Biochemist: The target is a DUF2188 domain-containing protein from Actinomycetes.

Its sequence: MTLPEQPSPYRPAAPADNPWHWRLEDASGAEVTLSGPDAEQYADVAFPSQGDAESWIGETWSALADLGVTHVTLFDVDREVYGPMSLSA

The starting minibinder: SEEKREIIENAEEWIRFATRVLGRIVREFEELKRSGRLSRRLERRYIRMFRRSLKGFIEMLELAIRRLLQ

Predicted complex (target, then binder):
């Protein structure tokens, strides 16, 4: 018998299974495209629930801000749920 | 001033957001524990996730307070 598989707080992008994502925005309101080895872990991340998406912002907002993200808007697939929320104090 | 009002409103939004995030982490931890699914590895991951999120929320709110004191 194997041990119970640990739940993962985050999952790879898969719209059918992970409909929640953040639109990452710069100061002009344009979507930020994150690329390159230091930013790739934050690109195209999607979540199975609103709670997972929100926990992720709690952990990552400072790193996102360092990469030029100033605002985040929460989406359930293509429905805007709330935002923009400022990453600038 | 309008700038200070915006800082306060953003901080209040972050407080509500932090409460949701941290509260969910605690509730998930308790559910895993109650259902017997909380391994030592998973326990450490949830504690680290809580700590990292809390640190991030403290940093955001400290920035807001410093700007209000300018």

Structural biologist: All structures and outcomes here are computed predictions, with no experimental check.

Biochemist: For the first step, do the mutations Glu6→Arg and Leu63→His make a better or a worse binder?

Structural biologist: A worse one, as predicted, so the starting design remains the parent sequence. Leu63, on the binder's second helix, rests against target Ala89, whereas histidine finds no stable partner. Binder Met60 also loses Ala89, and binder Trp14 loses target Trp61. That lost packing may outweigh a new hydrogen bond from binder Asn10 to target Ser86. Position 6 makes no lasting contact either way.

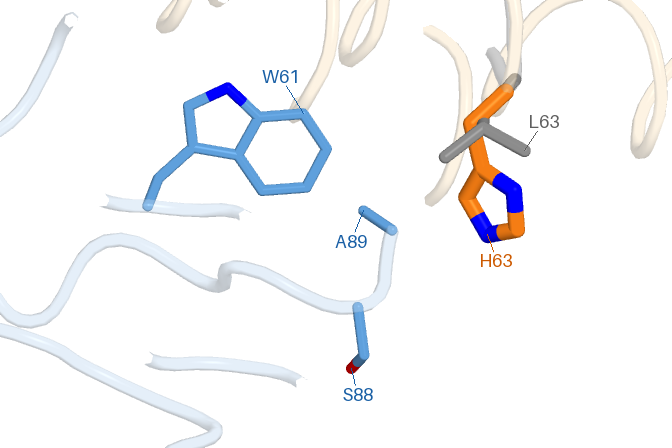
Leu63→His near target Trp61, Ser88 and Ala89, with the old side chain gray, the new one orange and target residues blue. In every panel, a dashed line is a polar contact in that particular model; the text counts only contacts that most of the models share.

Biochemist: Tighter or looser binding after Ser35→Ala and Phe57→Met?

Structural biologist: Looser, in the prediction. Binder Phe57 lies against target Gly58, which methionine only grazes. Glycine leaves the helix backbone exposed, and a flat ring probably covers it better than a flexible chain. Binder position 35 stays off the interface.

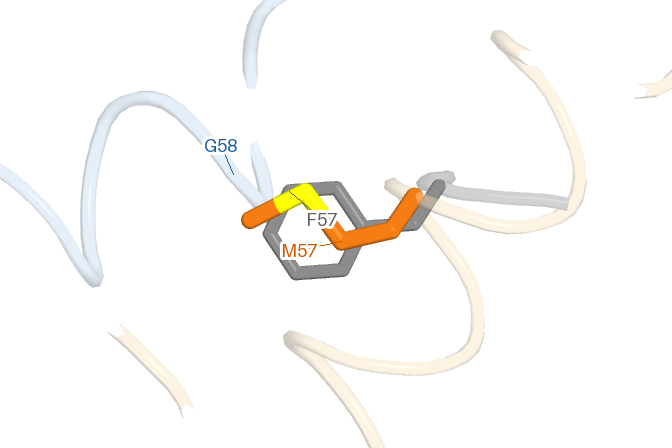
Phe57→Met beside target Gly58.

Biochemist: What are Leu42→Gln and Gly56→Trp likely to do to binding?

Structural biologist: They are predicted to diminish it greatly. Binder Gly56 hydrogen-bonds through its backbone to target Trp61, while binder Leu42 has no regular partner. The variant cannot be placed reliably, so I can only infer that the close approach at 56 leaves no room for tryptophan.

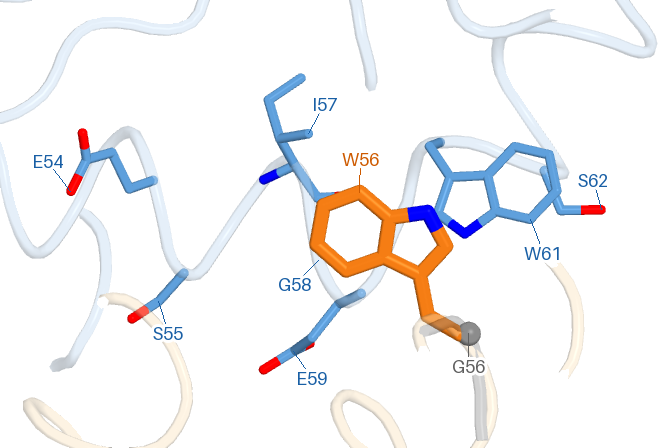
Gly56→Trp laid onto the parent's pose, near target Ile57, Gly58, Trp61 and Ser62.

Biochemist: Is Trp14→Gln with Met60→Trp an improvement or a regression?

Structural biologist: A large predicted regression, with no dependable bound arrangement. In the parent, Trp14 nestles among target Ile57, Trp61, Met85 and Leu87 and hydrogen-bonds to the Ser86 backbone. Met60 meets target Trp61, Leu87 and Ala89. Glutamine would cover less of this hydrophobic patch, and tryptophan at 60 might crowd it. Either could be responsible.

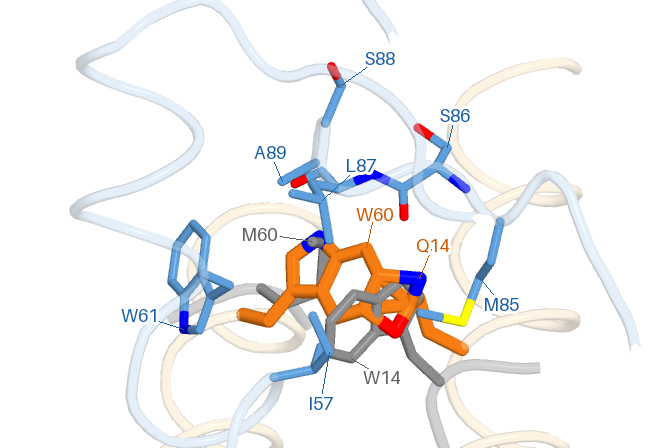
Met60→Trp and Trp14→Gln around target Ile57, Trp61, Met85 and Leu87.

Biochemist: Rate Phe57→Asn with Ala64→His: helps, hurts or neutral?

Structural biologist: Hurts, by the prediction. The small, polar asparagine keeps little of the ring's contact with target Gly58. His64 leans on target Ala89, which alanine hardly reached, and binder Arg20 gains packing on target Tyr82, but binder Met60 loses Ala89. The gains apparently fail to cover the losses.

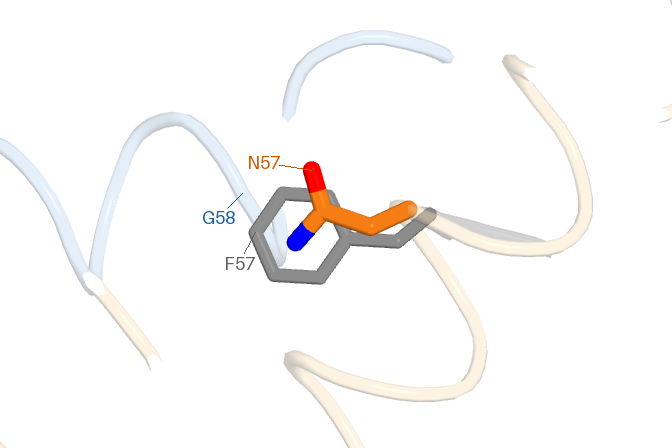
Phe57→Asn beside target Gly58.

Biochemist: Do Glu13→Asp and Met60→Gln give a better or a worse binder?

Structural biologist: A far worse one is predicted, and its placement is uncertain. The parent's Glu13 lies against target Met85, which the shorter aspartate may not reach. Glutamine at 60 would bring a polar amide to target Trp61 and Leu87, probably a poor substitute for methionine.

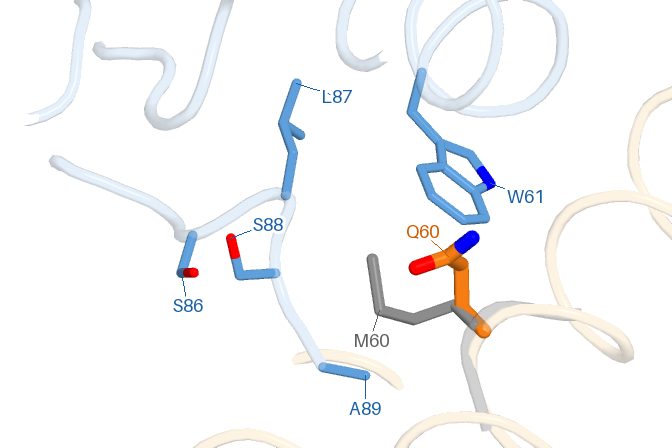
Met60→Gln laid onto the parent's pose, near target Trp61, Leu87 and Ala89.

Biochemist: Tighter or looser with Glu6→Arg and Phe57→Met together?

Structural biologist: Looser, as modelled. Binder position 6 still has no partner, and Met57 merely brushes target Gly58 and Trp61. Both variants carrying this methionine fall behind, which points toward the lost ring without isolating it.

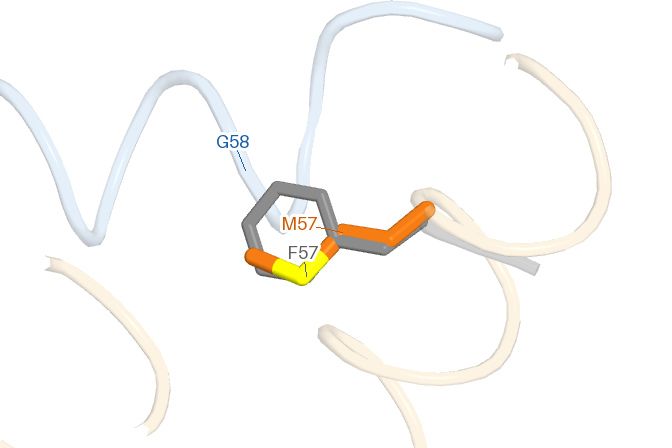
Phe57→Met next to target Gly58.

Biochemist: What should I expect from Arg52→Gln and Leu63→Phe?

Structural biologist: Much weaker predicted binding. Binder Arg52 skims target Gly58 and Glu59, and glutamine skims only Glu59. At 63, packing moves from target Ala89 to Ser88. Removing a positive charge near a glutamate may cost something, but these small changes don't explain so large a drop.

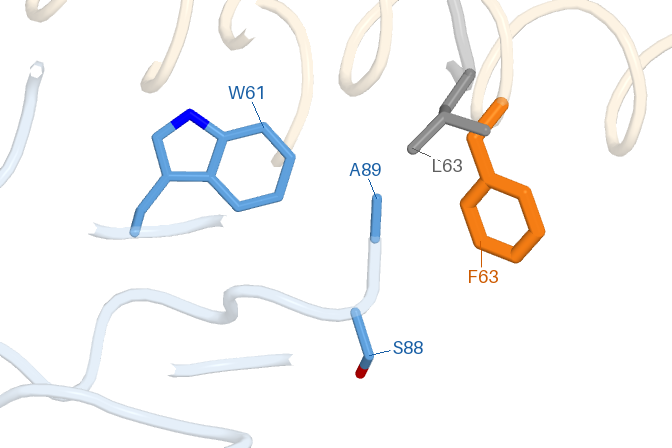
Leu63→Phe near target Trp61, Ser88 and Ala89.

Biochemist: Is Phe17→Asn with Gly56→Gln an improvement or a regression?

Structural biologist: A large computed regression, and the binder sits differently. Phe17, on its first helix, covers target Glu54, Ile57 and Met85, whereas asparagine holds nothing steadily. Gln56 lies against target Tyr10 instead of bonding to Trp61. Losing the ring or filling the space beside the glycine could each upset the original fit.

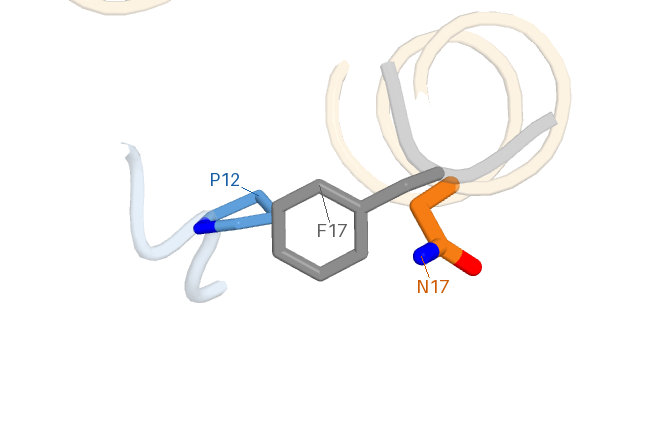
Phe17→Asn with target Pro12, the parent binder laid onto the new pose.

Biochemist: Does Met60→Val with Ala64→Asp help or hurt?

Structural biologist: It is predicted to hurt badly, leaving no trustworthy pose. Short, branched valine probably cannot span target Trp61, Leu87 and Ala89 as methionine does. Aspartate would also put a negative charge near Ala89, at the target chain's end.

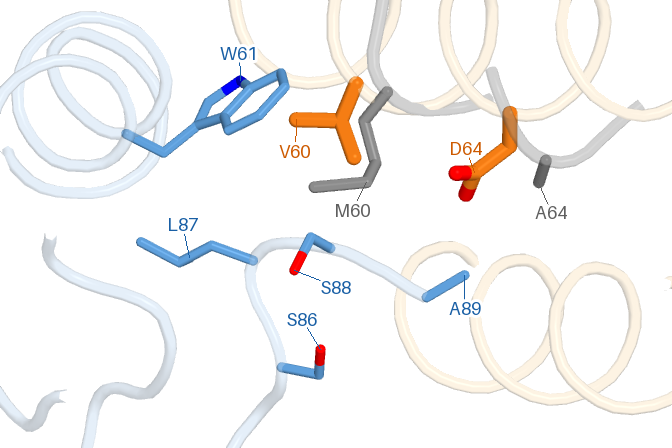
Met60→Val and Ala64→Asp near target Trp61, Leu87 and Ala89.

Biochemist: Better or worse with Leu32→Met and Phe57→Tyr?

Structural biologist: Worse, according to the prediction. Tyrosine keeps the contact with target Gly58 and adds a hydrogen bond to the target's Glu54 backbone, while binder position 32 stays out of contact. The contacts don't account for this result.

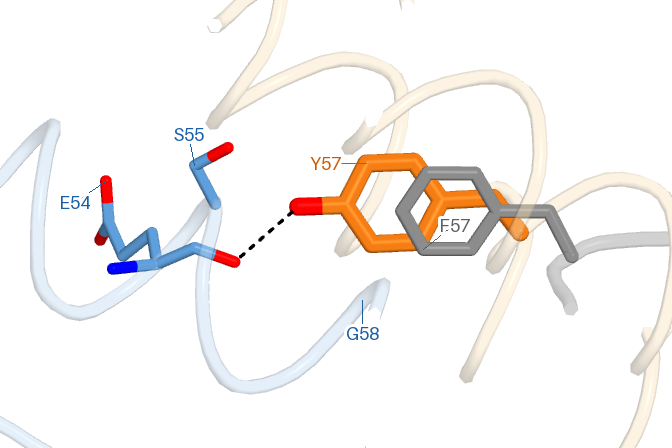
Phe57→Tyr near target Glu54, Ser55 and Gly58.

Biochemist: Tighter or looser after Ser53→Leu and Met60→Ser?

Structural biologist: Far looser, as computed, with no reliable placement. Binder Ser53 sits lightly by target Ser55, Gly58 and Glu59, where leucine adds bulk. Serine at 60 seems too small and polar for target Trp61 and Leu87. Every Met60 replacement so far fares badly, though always alongside another mutation.

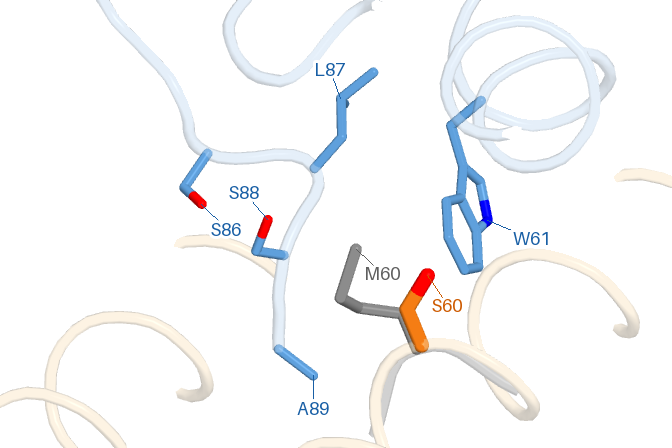
Met60→Ser laid onto the parent's pose, near target Trp61, Leu87 and Ala89.

Biochemist: What are Phe17→His and Ser53→Val likely to do?

Structural biologist: Diminish binding, the prediction says. His17 keeps phenylalanine's partners, adds target Trp22, and hydrogen-bonds to target Tyr82 and the Glu54 backbone. Val53 settles against target Glu59. Binder Asn10 and Arg67 gain hydrogen bonds too, although Met60 loses target Ala89. Perhaps burying a polar ring costs more than the new bonds repay.

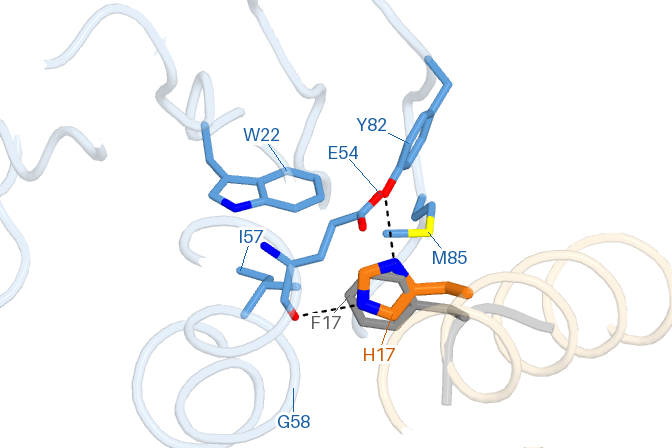
Phe17→His among target Trp22, Glu54, Ile57, Tyr82 and Met85.

Biochemist: Is Ala18→Tyr with Leu63→His an improvement or a regression?

Structural biologist: A large predicted improvement, and both mutations enter the parent sequence. Ala18 has no steady partner, but tyrosine reaches across to lie on target Gly58 and hydrogen-bond to its backbone and to target Trp61. His63 trades leucine's packing on target Ala89 for packing on Ser88 and hydrogen bonds to both backbones.

Binder Phe17 gains target Gly58 as Phe57 lets it go, and binder Asn10 engages target Ser86 and Ala89. Binder Trp14 and Val21 lose target Trp61 and Ser55, respectively. Since Leu63→His falls behind when paired with Glu6→Arg, tyrosine is the likelier driver, though it is not tested alone.

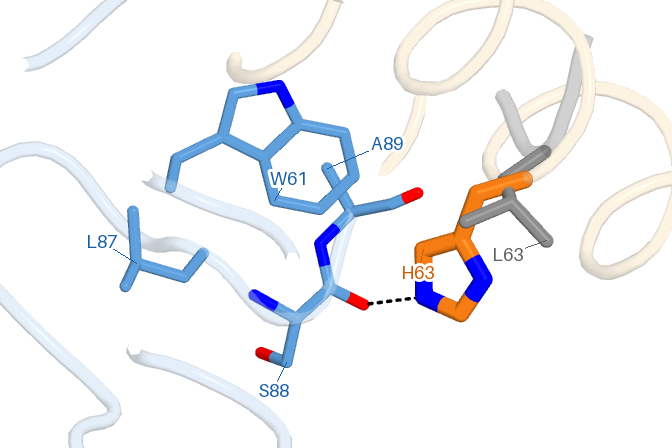
Leu63→His near target Trp61, Leu87, Ser88 and Ala89.

Biochemist: On that new parent, rate Met60→Trp with His63→Phe.

Structural biologist: It hurts predicted binding. Trp60 keeps target Trp61 and adds Leu87, but Phe63 turns to Trp61 and cannot make histidine's hydrogen bonds. Binder Asn10 loses target Ala89, and binder Arg67 loses its bond to target Ser88. Extra hydrophobic bulk seems a poor trade for that hold on the target's tail.

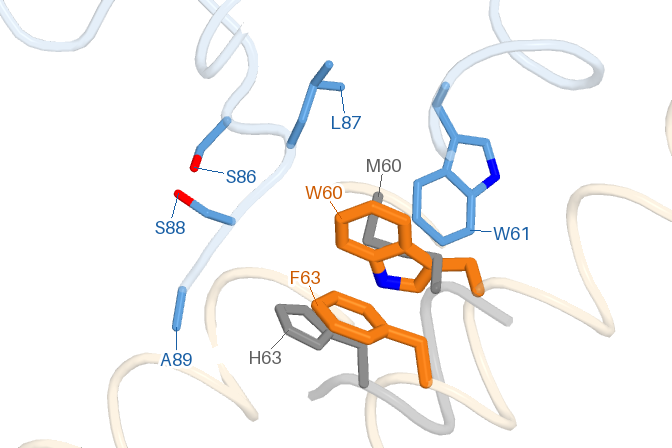
His63→Phe and Met60→Trp near target Trp61, Leu87, Ser88 and Ala89.

Biochemist: Do Val26→Ala and Met49→Arg make a better or a worse binder?

Structural biologist: A better one, as predicted, and both join the parent sequence. Position 26 makes no lasting target contact. Met49 grazes target Glu59, and arginine grazes both that and target Ser55. A positive charge near this acidic helix may help, but such faint contacts don't settle the cause.

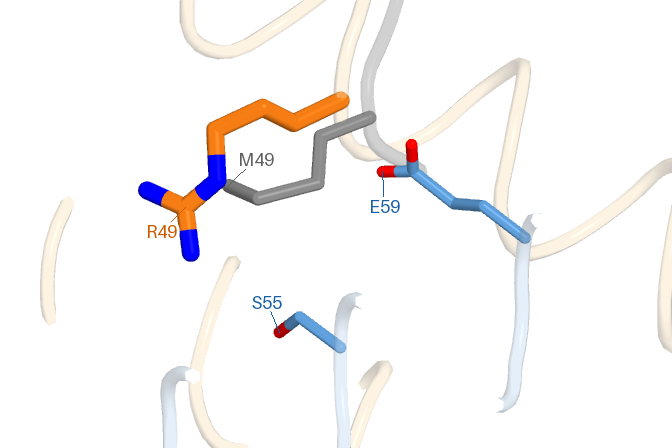
Met49→Arg near target Ser55 and Glu59.

Biochemist: Tighter or looser after Met60→Trp and His63→Tyr?

Structural biologist: Looser, as modelled. In this parent, His63 only brushes target Trp61 and Ala89, so its earlier hydrogen bonds look dispensable. Tyrosine rests on target Ser88 and Ala89 and bonds to the Ala89 backbone. Trp60 again adds target Leu87, and binder Asn10 again loses Ala89. I suspect the shared tryptophan disturbs how the tail sits.

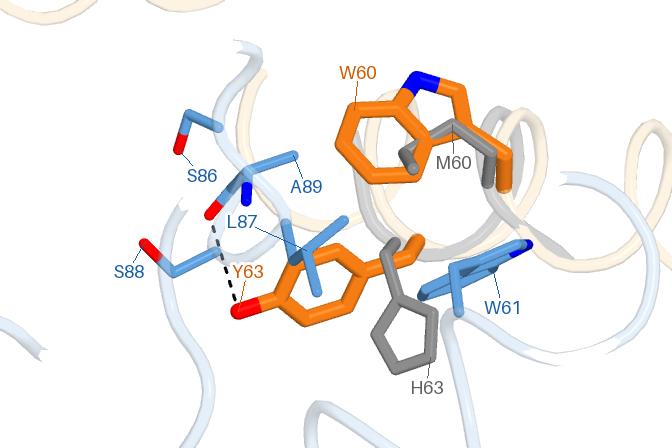
His63→Tyr and Met60→Trp near target Trp61, Leu87, Ser88 and Ala89.

Biochemist: What are Arg20→His and Arg24→Tyr likely to do?

Structural biologist: They are expected to diminish binding. Both arginines form salt bridges with target Glu54, and Arg20 also hydrogen-bonds to target Tyr82. His20 manages just a hydrogen bond to Glu54, while Tyr24 stays on target Gly51 and bonds to Asp52. The binder shifts, plausibly because the charge pairing is gone.

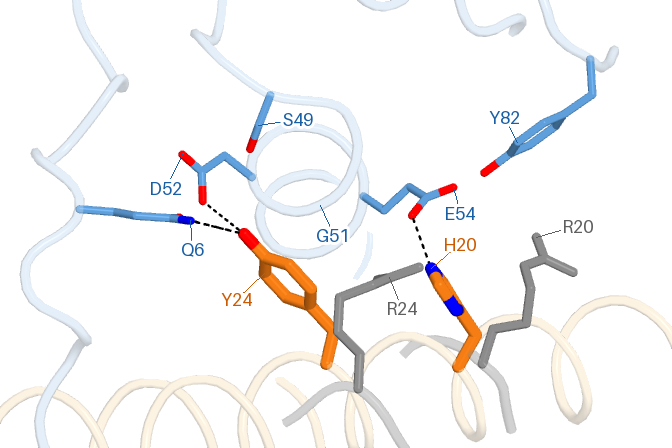
Arg24→Tyr and Arg20→His near target Gly51, Asp52, Glu54 and Tyr82.

Biochemist: Which design comes out best overall?

Structural biologist: The one carrying Ala18→Tyr, Val26→Ala, Met49→Arg and Leu63→His. It is predicted to be far better than the start, with a confidently modelled interface.

Its sequence: SEEKREIIENAEEWIRFYTRVLGRIAREFEELKRSGRLSRRLERRYIRRFRRSLKGFIEMLEHAIRRLLQ

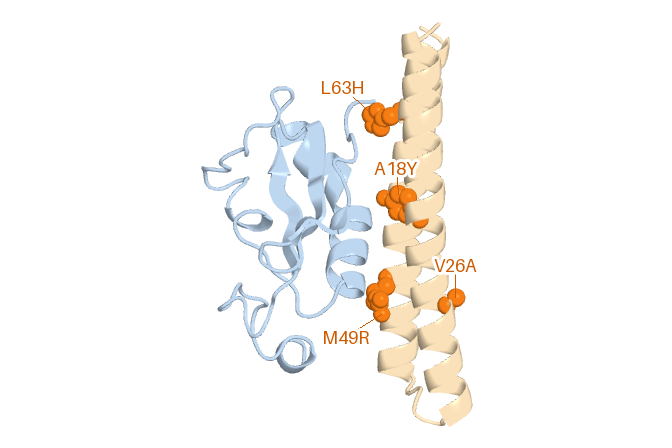
The final complex, with the target pale blue, the binder pale orange and side chains that differ from the start as orange spheres.

Biochemist: So what does this target want from a binder?

Structural biologist: On the binder's first helix, the predictions favor aromatic side chains: Trp14 against target Met85 and Leu87, Phe17 over the patch around target Ile57, and Tyr18 covering target Gly58 while bonding to Trp61. They also favor arginines at 20 and 24, paired with target Glu54.

On the second helix, they favor glycine at 56 and flexible, hydrophobic methionine at 60, both beside target Trp61. Binder Asn10 and Arg67 hydrogen-bond to the backbone of the target's tail. The case for histidine at 63 and arginine at 49 is less certain.

Designs fare worse with polar replacements at 14 or 17, bulk at 56, smaller, polar or bulkier residues at 60, or loss of the arginine pair. Replacing binder Phe57 also fares worse in the starting design. Because the mutations come in pairs, each preference is an inference, and extra contacts alone do not ensure better predicted binding.